Reshaping a minibinder against a YbjN domain protein

A tryptophan sits on a beta strand of the YbjN domain-containing protein from Hypericibacter, offering a broad aromatic surface among acidic strands and loops. The binder facing it is a 65-residue minibinder with three helices. All structures and changes in binding described here are predictions, with no measurements behind them.

Target sequence: MALFLAGLAPLCPPALAFDAPKGSRLDSALYKPSAELLKSLLNDEHVQSKIDHEGDLEVTFHGNDVAFEGWIVLDKLDDGKIWNLRFTAPVPASEVQGMDQDSLMLFANNWNRDEIAIKLYVDDEGVLQTEHDLAAQFGLNPQEFQENGIRLYESALARLVDHLAEARGGGSGADNGSSGSSNGSSGGSGSSSNSTPPPGNGNEQPQKSTAQPDQGEGI

Starting binder: MNELLKEFRMKVRTKGQKMGPEEFYKLLNDSFDYYYPRLSPEDQADLEALYEELKEQKERRFERQ

Structure prediction before any mutation:
Amino acid sequence: MALFLAGLAPLCPPALAFDAPKGSRLDSALYKPSAELLKSLLNDEHVQSKIDHEGDLEVTFHGNDVAFEGWIVLDKLDDGKIWNLRFTAPVPASEVQGMDQDSLMLFANNWNRDEIAIKLYVDDEGVLQTEHDLAAQFGLNPQEFQENGIRLYESALARLVDHLAEARGGGSGADNGSSGSSNGSSGGSGSSSNSTPPPGNGNEQPQKSTAQPDQGEGI
Amino acid sequence: MNELLKEFRMKVRTKGQKMGPEEFYKLLNDSFDYYYPRLSPEDQADLEALYEELKEQKERRFERQ
């Protein structure tokens, strides 16, 4: 009676790993970073870019429907070896309208305390700046660049846009400029929201050890 | 302000924020040489002022390191 053992045929470990979408299984190969490689990987993600005359990438990133005109800078050691890929873009002035410098500094401090993905700072001209760094000293994994570089950065920019809208007094945002596009139609299509870190990322620290941000960044 | 002047300022500040001295001066000078011939004489004077402003801002940071 072989009735109850009919299931043993499923020896297929590949099925156990399931046929993941192309690119969900990391190729462990590492490549030498170059602007041309990065531009190709950005193109695969449908992110507009161009190599500037200094060999860095000018990139149009998006947080929801908000365009962030920024760069990926190929940071170099003294011998010219690329060691870091620096995603960076100023926050558009429209997204911080009505926030003074003290409000921006407090916002940036709270973000950096509560969020993992990217860092914020207010520069010497009072502009809120975003930065995400991806180590490249030992080579570049293409899927890591696309997932932990591009997608992570744009996902964080989308949350940043939402948090800034709340900080501006969000209740009237629907009647204020950009109301039609900056809001909900953002394709935050819930289907891709899985890998959400715990909500405690930002709000689980009710203890504000420093209620007032220190201005220590003015060095 | 002219859009090219805004581009120059934003580029130098954003890309240059984390640069050391050699990289920063290269960025500043190469960007100046790119934008200068694309501007009217009046706006060229404004670019020269921006160049000195951005240079001085960054030099103060280098002095503290």

The tryptophan is target Trp71, and the binder's first helix lies across it. Each variant is made from the running best and compared with it. Replacements are always in the binder, and the residues they touch belong to the target.

The first variant is Arg13→Val + Lys18→Glu. Arg13, in helix 1, forms salt bridges with target Asp123 and Glu125, while Lys18, in the following loop, lies against Arg86 and pairs with Glu131. The variant is far less likely to bind, by the model, and has no reliable placement on the target. Removing positive charges and adding a negative one probably suits this acidic surface poorly, though the two effects cannot be separated.

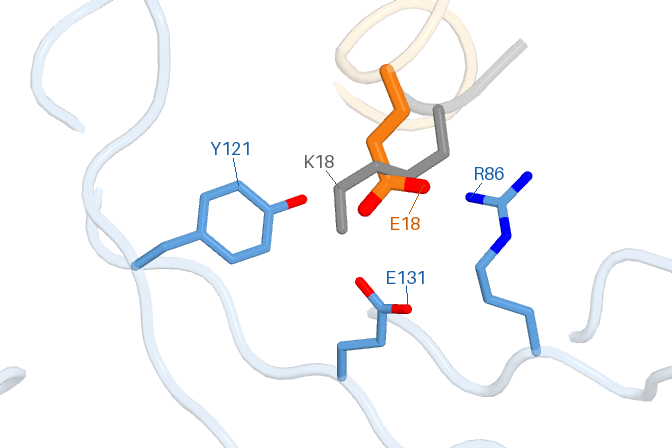
Lys18→Glu near target Arg86, Tyr121 and Glu131, with the old side chain gray, the new one orange and target residues blue. Here and below, any dashes link polar atoms that lie close in one sampled model; the text counts only contacts that most of the models share.

Next comes Lys15→Glu + Tyr34→Phe. Lys15, in helix 1, bridges target Asp52, Glu54 and Asp56, rests against Trp71 and Val73, and makes a backbone hydrogen bond to Arg86. Tyr34, in helix 2, touches His53. In silico the pair underperforms badly, with no dependable bound structure. Charge reversal inside a cluster of carboxylates seems a likelier cause than the missing tyrosine hydroxyl.

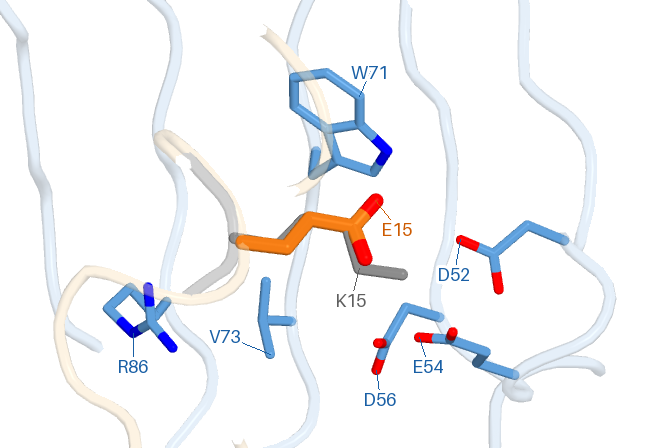
Lys15→Glu laid onto the earlier pose, with target Asp52, Glu54, Asp56 and Trp71.

Arg13→Lys + Met19→Trp + Gln57→Leu changes the arginine paired with target Asp123 and Glu125, a loop methionine that grazes Arg86, and a helix 3 glutamine that brushes Glu125. By the model, this variant is less likely to bind. Lys13 keeps the salt bridges, Trp19 only skims Asp75 and Arg86, and Leu57 leans on Glu125. The binder also shifts, possibly to accommodate the bulky tryptophan, but the contacts give no clear explanation.

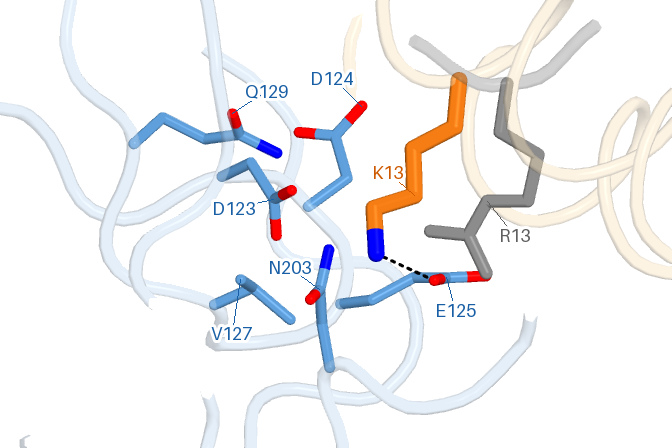
Arg13→Lys beside target Asp123, Asp124 and Glu125.

In Met10→Lys + Tyr34→Trp, the old methionine lies against target Trp71 and Pro90, and the tyrosine against His53. The variant outperforms the start in silico and becomes the running best. Lys10 keeps the methionine's contacts and adds a hydrogen bond to the backbone of Glu69, while Trp34 stays against His53 and hydrogen-bonds to it. Lysine can cover a ring with its carbon chain and still offer a polar tip. Either replacement, or both, may account for the gain.

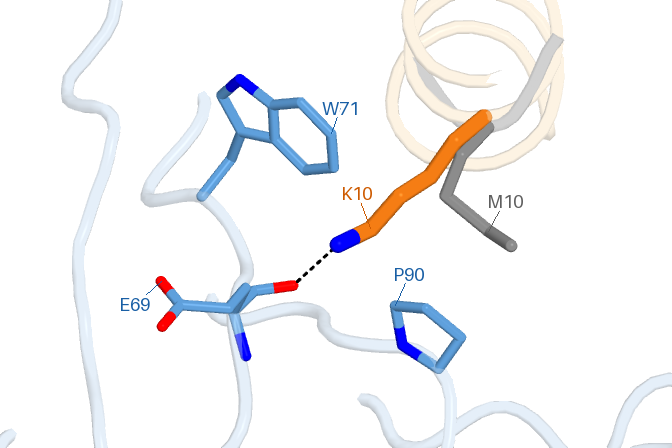
Met10→Lys with target Glu69, Trp71 and Pro90.

Asp30→His + Gln57→Arg alters two marginal contacts, Asp30 of helix 2 with target Glu54 and Gln57 with Glu125. The model finds it about as likely to bind as the running best, and it is not carried forward. His30 meets His53 and hydrogen-bonds to Glu54, while Arg57 touches Asp124 and bridges Glu125. These additions look favorable, and the contacts do not show why they bring no net benefit.

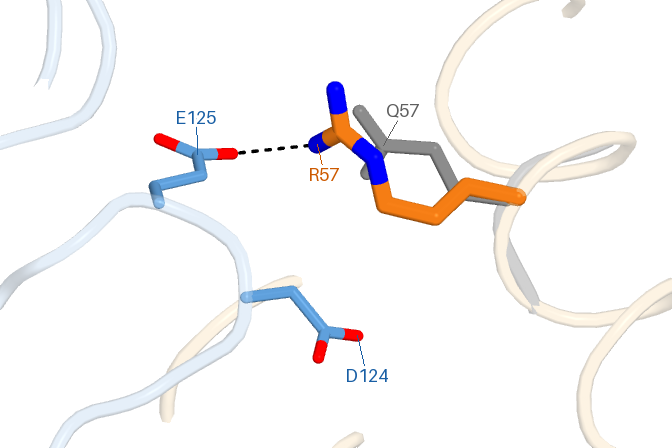
Gln57→Arg near target Asp124 and Glu125, with the old binder laid onto the new pose.

Arg13→Gln + Lys15→Tyr replaces the residues that pair with target Asp123 and Glu125 and with the Asp52, Glu54 and Asp56 cluster. It underperforms by a wide margin in silico, and its position on the target is uncertain. Tyrosine could in principle lie against Trp71, but it cannot offset the cluster's charge, which may be the larger problem.

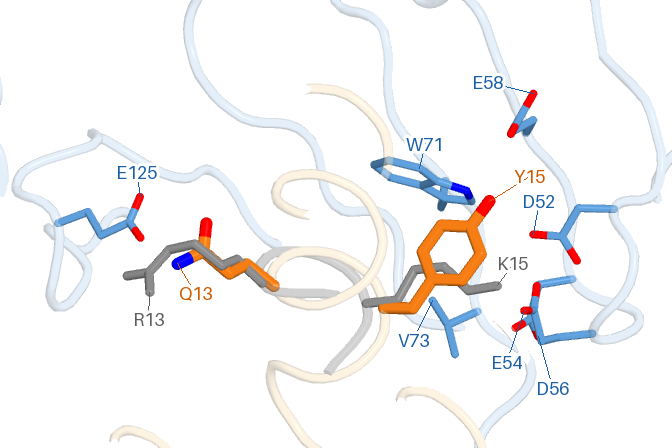
Lys15→Tyr and Arg13→Gln laid onto the earlier pose, with target Asp52, Glu54, Asp56, Trp71 and Glu125.

With Thr14→Tyr + Ser31→Arg, two small residues grow. Thr14, in helix 1, sits against target Trp71 and Thr88, and Ser31, in helix 2, hydrogen-bonds to Glu54. The result is much less likely to bind, by the model. Tyr14 touches Trp71 and Ile219 and makes a backbone hydrogen bond to Arg86, and Arg31 bridges Glu54. However, the binder moves, losing the bonds from Lys10 to Glu69 and Lys15 to Arg86, along with Leu27's contact with Glu54. Crowding is a plausible cause.

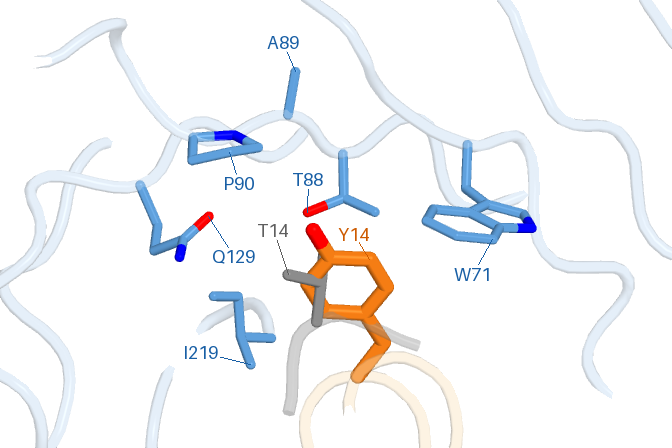
Thr14→Tyr among target Trp71, Thr88, Pro90 and Ile219.

Thr14→Val + Glu23→Gln changes the same threonine against target Trp71 and Thr88, plus a helix 2 glutamate that just reaches Lys76. This variant is more likely to bind, by the model, and takes over as the running best. Val14 keeps the threonine's contacts, Gln23 lies against Lys76 and hydrogen-bonds to the backbone of Leu77, and binder Glu22 now touches Asp78. Valine offers threonine's shape with a more hydrophobic surface, and glutamine drops a negative charge while adding a donor, so both could contribute.

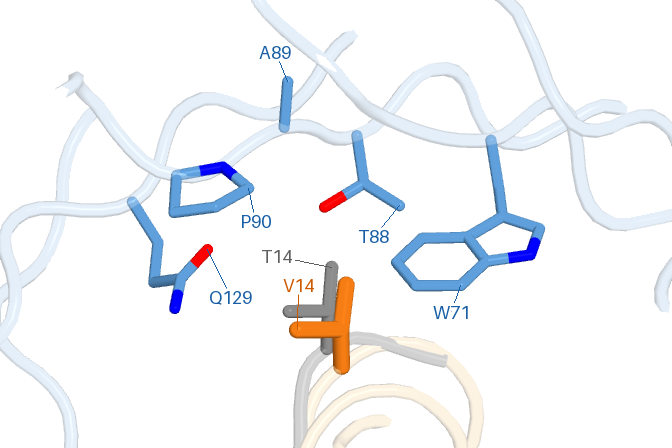
Thr14→Val with target Trp71, Thr88 and Pro90.

The next variant is Arg13→Leu + Lys18→Pro. Arg13 still bridges target Asp123 and Glu125, and Lys18 contacts Arg86, Tyr121 and Glu131. It underperforms the running best in silico. Leu13 only touches Glu125 and Pro18 only Arg86, so their salt bridges are gone. The binder shifts, and helix 2 loses contacts with Glu54, Leu77 and Asp78. Besides removing a charge, proline may distort the loop leading into that helix.

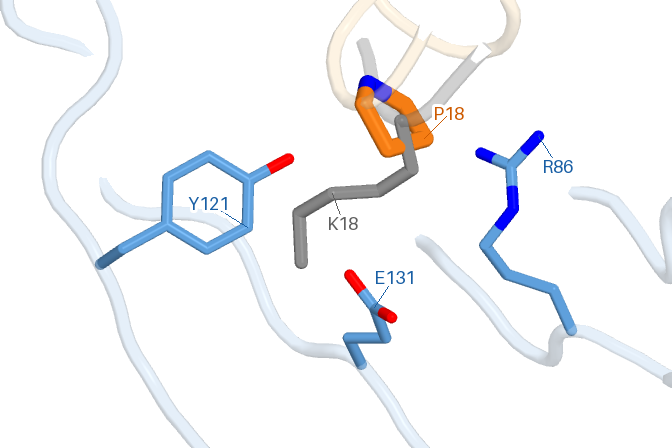
Lys18→Pro near target Arg86, Tyr121 and Glu131.

Arg13→Ser + Glu22→Asn + Gln57→Arg involves the arginine bridging target Asp123 and Glu125, a glutamate close to the like-charged Asp78, and a glutamine with no lasting contact. In silico it outperforms the running best and replaces it. Ser13 hydrogen-bonds to Glu125, Asn22 hydrogen-bonds to Asp78, Arg57 bridges Asp124 and Glu125, and binder Arg9 settles closer against Glu125. Arg13 is therefore dispensable in this setting. Since Arg57 brought no gain alongside His30, the benefit may come from relieving repulsion at position 22, or from serine leaving room for neighboring arginines.

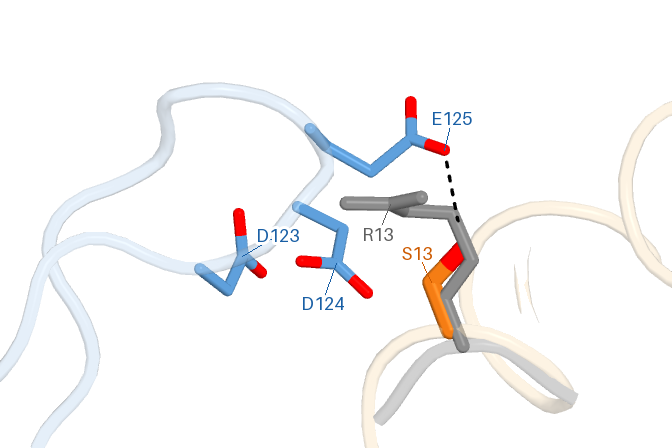
Arg13→Ser beside target Asp123, Asp124 and Glu125.

In Arg9→Lys + Met19→Arg, the helix 1 arginine starts out paired with target Glu125, and the methionine lightly touches Val73 and Arg86. The model rates the variant far less likely to bind. Lys9 hardly reaches Glu125, and Arg19 bridges Asp56 but sits near the positive Arg86. The binder moves, separating Leu27 from Glu54 and breaking Asn22's bond to Asp78. Lysine's shorter reach and a disturbed loop may both matter.

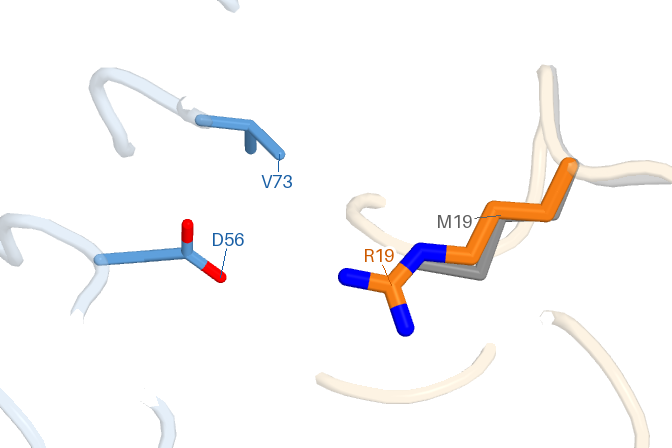
Met19→Arg near target Asp56 and Val73, with the old binder laid onto the new pose.

Lys15→Met + Asp30→Glu changes the lysine in the target's acidic cluster and an aspartate that grazes His53 and Glu54. It underperforms severely in silico and yields no trustworthy complex. Methionine resembles lysine's carbon chain without the charge, so this suggests that the ammonium group is what position 15 needs. The longer acid at position 30 could add repulsion from Glu54.

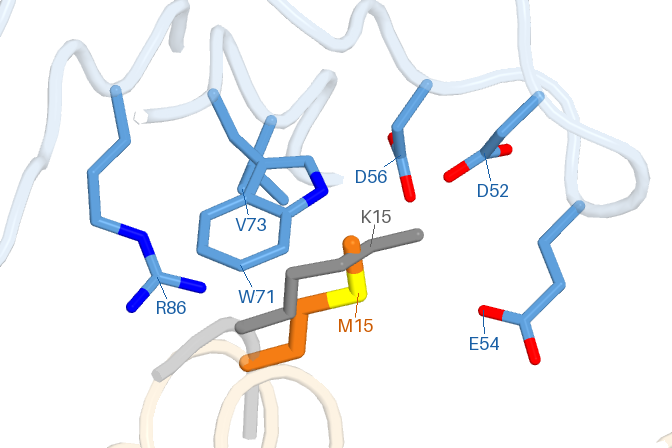
Lys15→Met with target Asp52, Glu54, Asp56, Trp71 and Val73.

Gln23→Glu + Arg57→Glu acts on the hydrogen bond to the backbone of target Leu77 and the salt bridges with Asp124 and Glu125. By the model, binding becomes much less likely. Glu23 sits near Asp78, Glu57 faces Asp124 and Glu125, and Asn22 loses its bond to Asp78. Repulsion at both acidic loops is the natural reading.

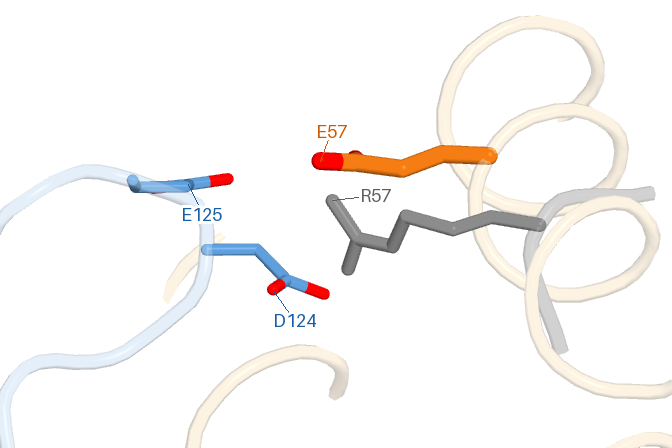
Arg57→Glu facing target Asp124 and Glu125.

Then comes Ser31→Tyr + Arg57→Tyr, at the serine bonded to target Glu54 and the arginine bridging Asp124 and Glu125. This variant heavily underperforms in silico. Tyr31 lies against His53 and Glu54 without the hydrogen bond, and Tyr57 offers only a hydrogen bond to Asp124. Binder Lys11 switches from Glu54 to Glu58, Asp30 approaches the like-charged Glu54, and Lys10 loses its bond to Glu69. Bulk at position 31 and lost charge at 57 are both plausible costs.

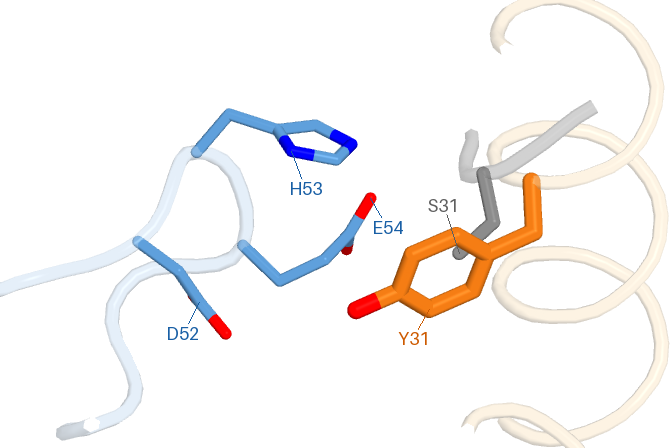
Ser31→Tyr beside target Asp52, His53 and Glu54.

Ser13→His + Gln23→Ile replaces residues that hydrogen-bond to target Glu125 and the Leu77 backbone. The pair is less likely to bind, by the model. His13 touches Glu125 and bonds to Asp123, but Arg9 fits less closely against Glu125. Ile23 merely brushes Lys76, and Asn22's bond to Asp78 disappears. Isoleucine's side chain cannot donate a hydrogen bond, which probably loosens this end of helix 2.

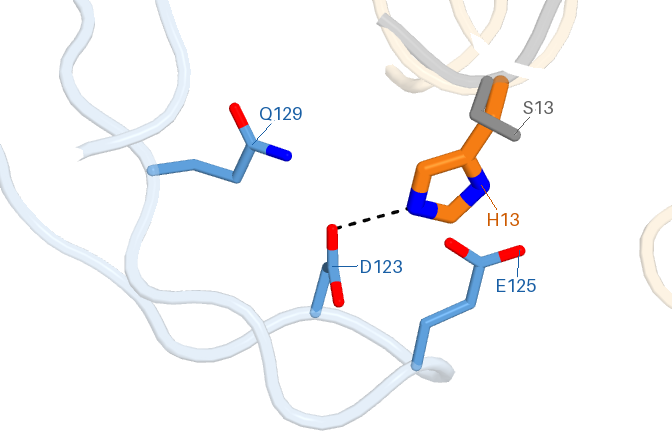
Ser13→His near target Asp123, Glu125 and Gln129, with the old binder laid onto the new pose.

In Met19→Gly + Tyr35→Leu, the methionine only skims target Val73 and Arg86, and the helix 2 tyrosine has no consistent partner. The variant underperforms in silico. Neither new residue holds a target contact, yet the binder shifts, Gln17 bonds to the backbone of Asp124, and Asn22 loses its bond to Asp78. The old side chains may support the binder's own shape, an inference that fits the shift seen in every variant that replaces Met19.

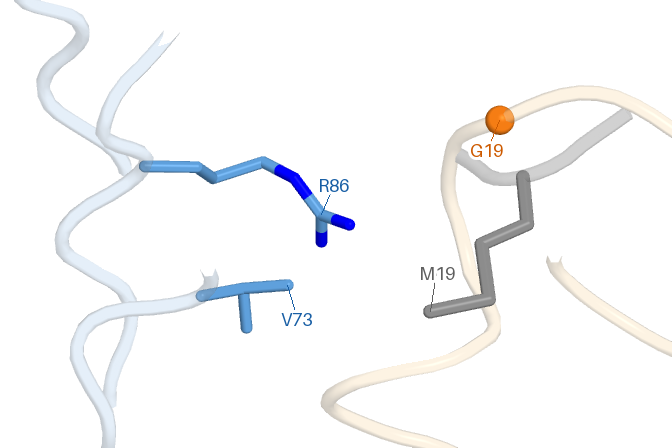
Met19→Gly near target Val73 and Arg86.

Lys11→Tyr + Gln17→Arg + Ser31→Leu changes a lysine that touches target Trp71 and bridges Glu54, a glutamine against Tyr121 and Asp123, and the serine bonded to Glu54. It is far less likely to bind, by the model. Tyr11 meets His53 and Trp71 and bonds to Glu58, Arg17 bonds to Tyr121 and bridges Glu131, and Leu31 touches Glu54. The binder shifts, breaking the bonds from Lys10 to Glu69 and Ser13 to Glu125. Stripping Glu54 of polar partners while adding bulk probably outweighs the new contacts.

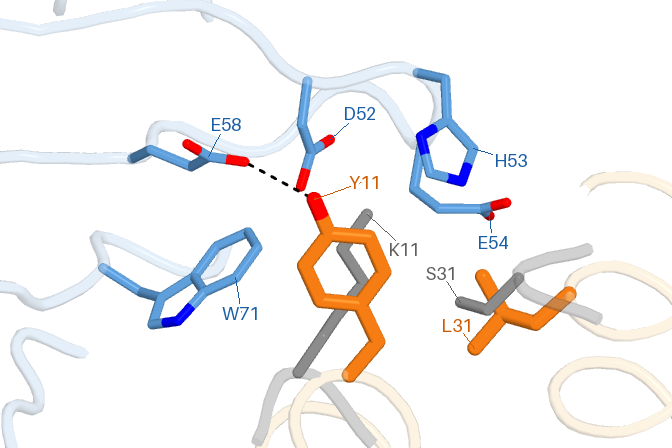
Lys11→Tyr and Ser31→Leu with target His53, Glu54, Glu58 and Trp71.

The best design overall carries Met10→Lys + Arg13→Ser + Thr14→Val + Glu22→Asn + Glu23→Gln + Tyr34→Trp + Gln57→Arg. By the model it is far more likely to bind than the start, and its interface is predicted with confidence.

Final binder: MNELLKEFRKKVSVKGQKMGPNQFYKLLNDSFDWYYPRLSPEDQADLEALYEELKERKERRFERQ

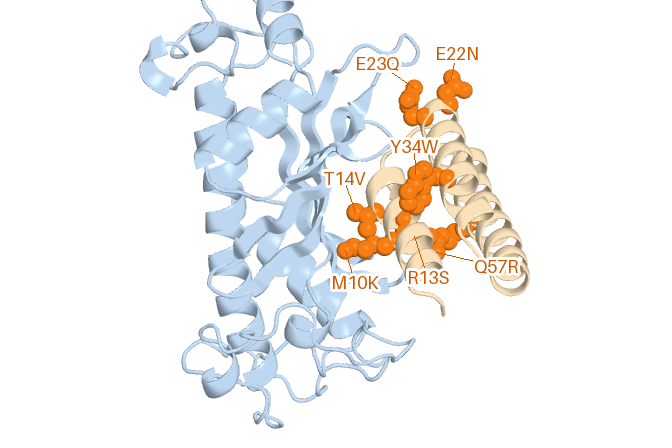
The final complex, with the target pale blue, the binder pale orange and side chains that differ from the start as orange spheres.

The predictions favor a binder that covers target Trp71 closely and meets the surrounding acids with positive or neutral polar groups. Binder Val14 and the carbon chains of Lys10, Lys11 and Lys15 provide the cover. Lys15 looks especially important, since every variant that removes it from Asp52, Glu54 and Asp56 loses a credible pose. Lys11 pairs with Glu54 and Lys18 with Glu131, while Arg9, Arg57 and Arg61 serve the loop bearing Asp124 and Glu125, with a small serine alongside at position 13.

Along helix 2, the predictions favor amides at positions 22 and 23 for target Asp78 and the Leu77 backbone, serine at 31 for Glu54, and tryptophan at 34 against His53. They disfavor acids facing the acidic patches, bulky residues at 14 and 31, and changes to Lys18 or Met19 in the loop. Because the replacements come in groups, these preferences are inferences, but new contacts repeatedly fail to pay off when the binder moves and gives up existing ones.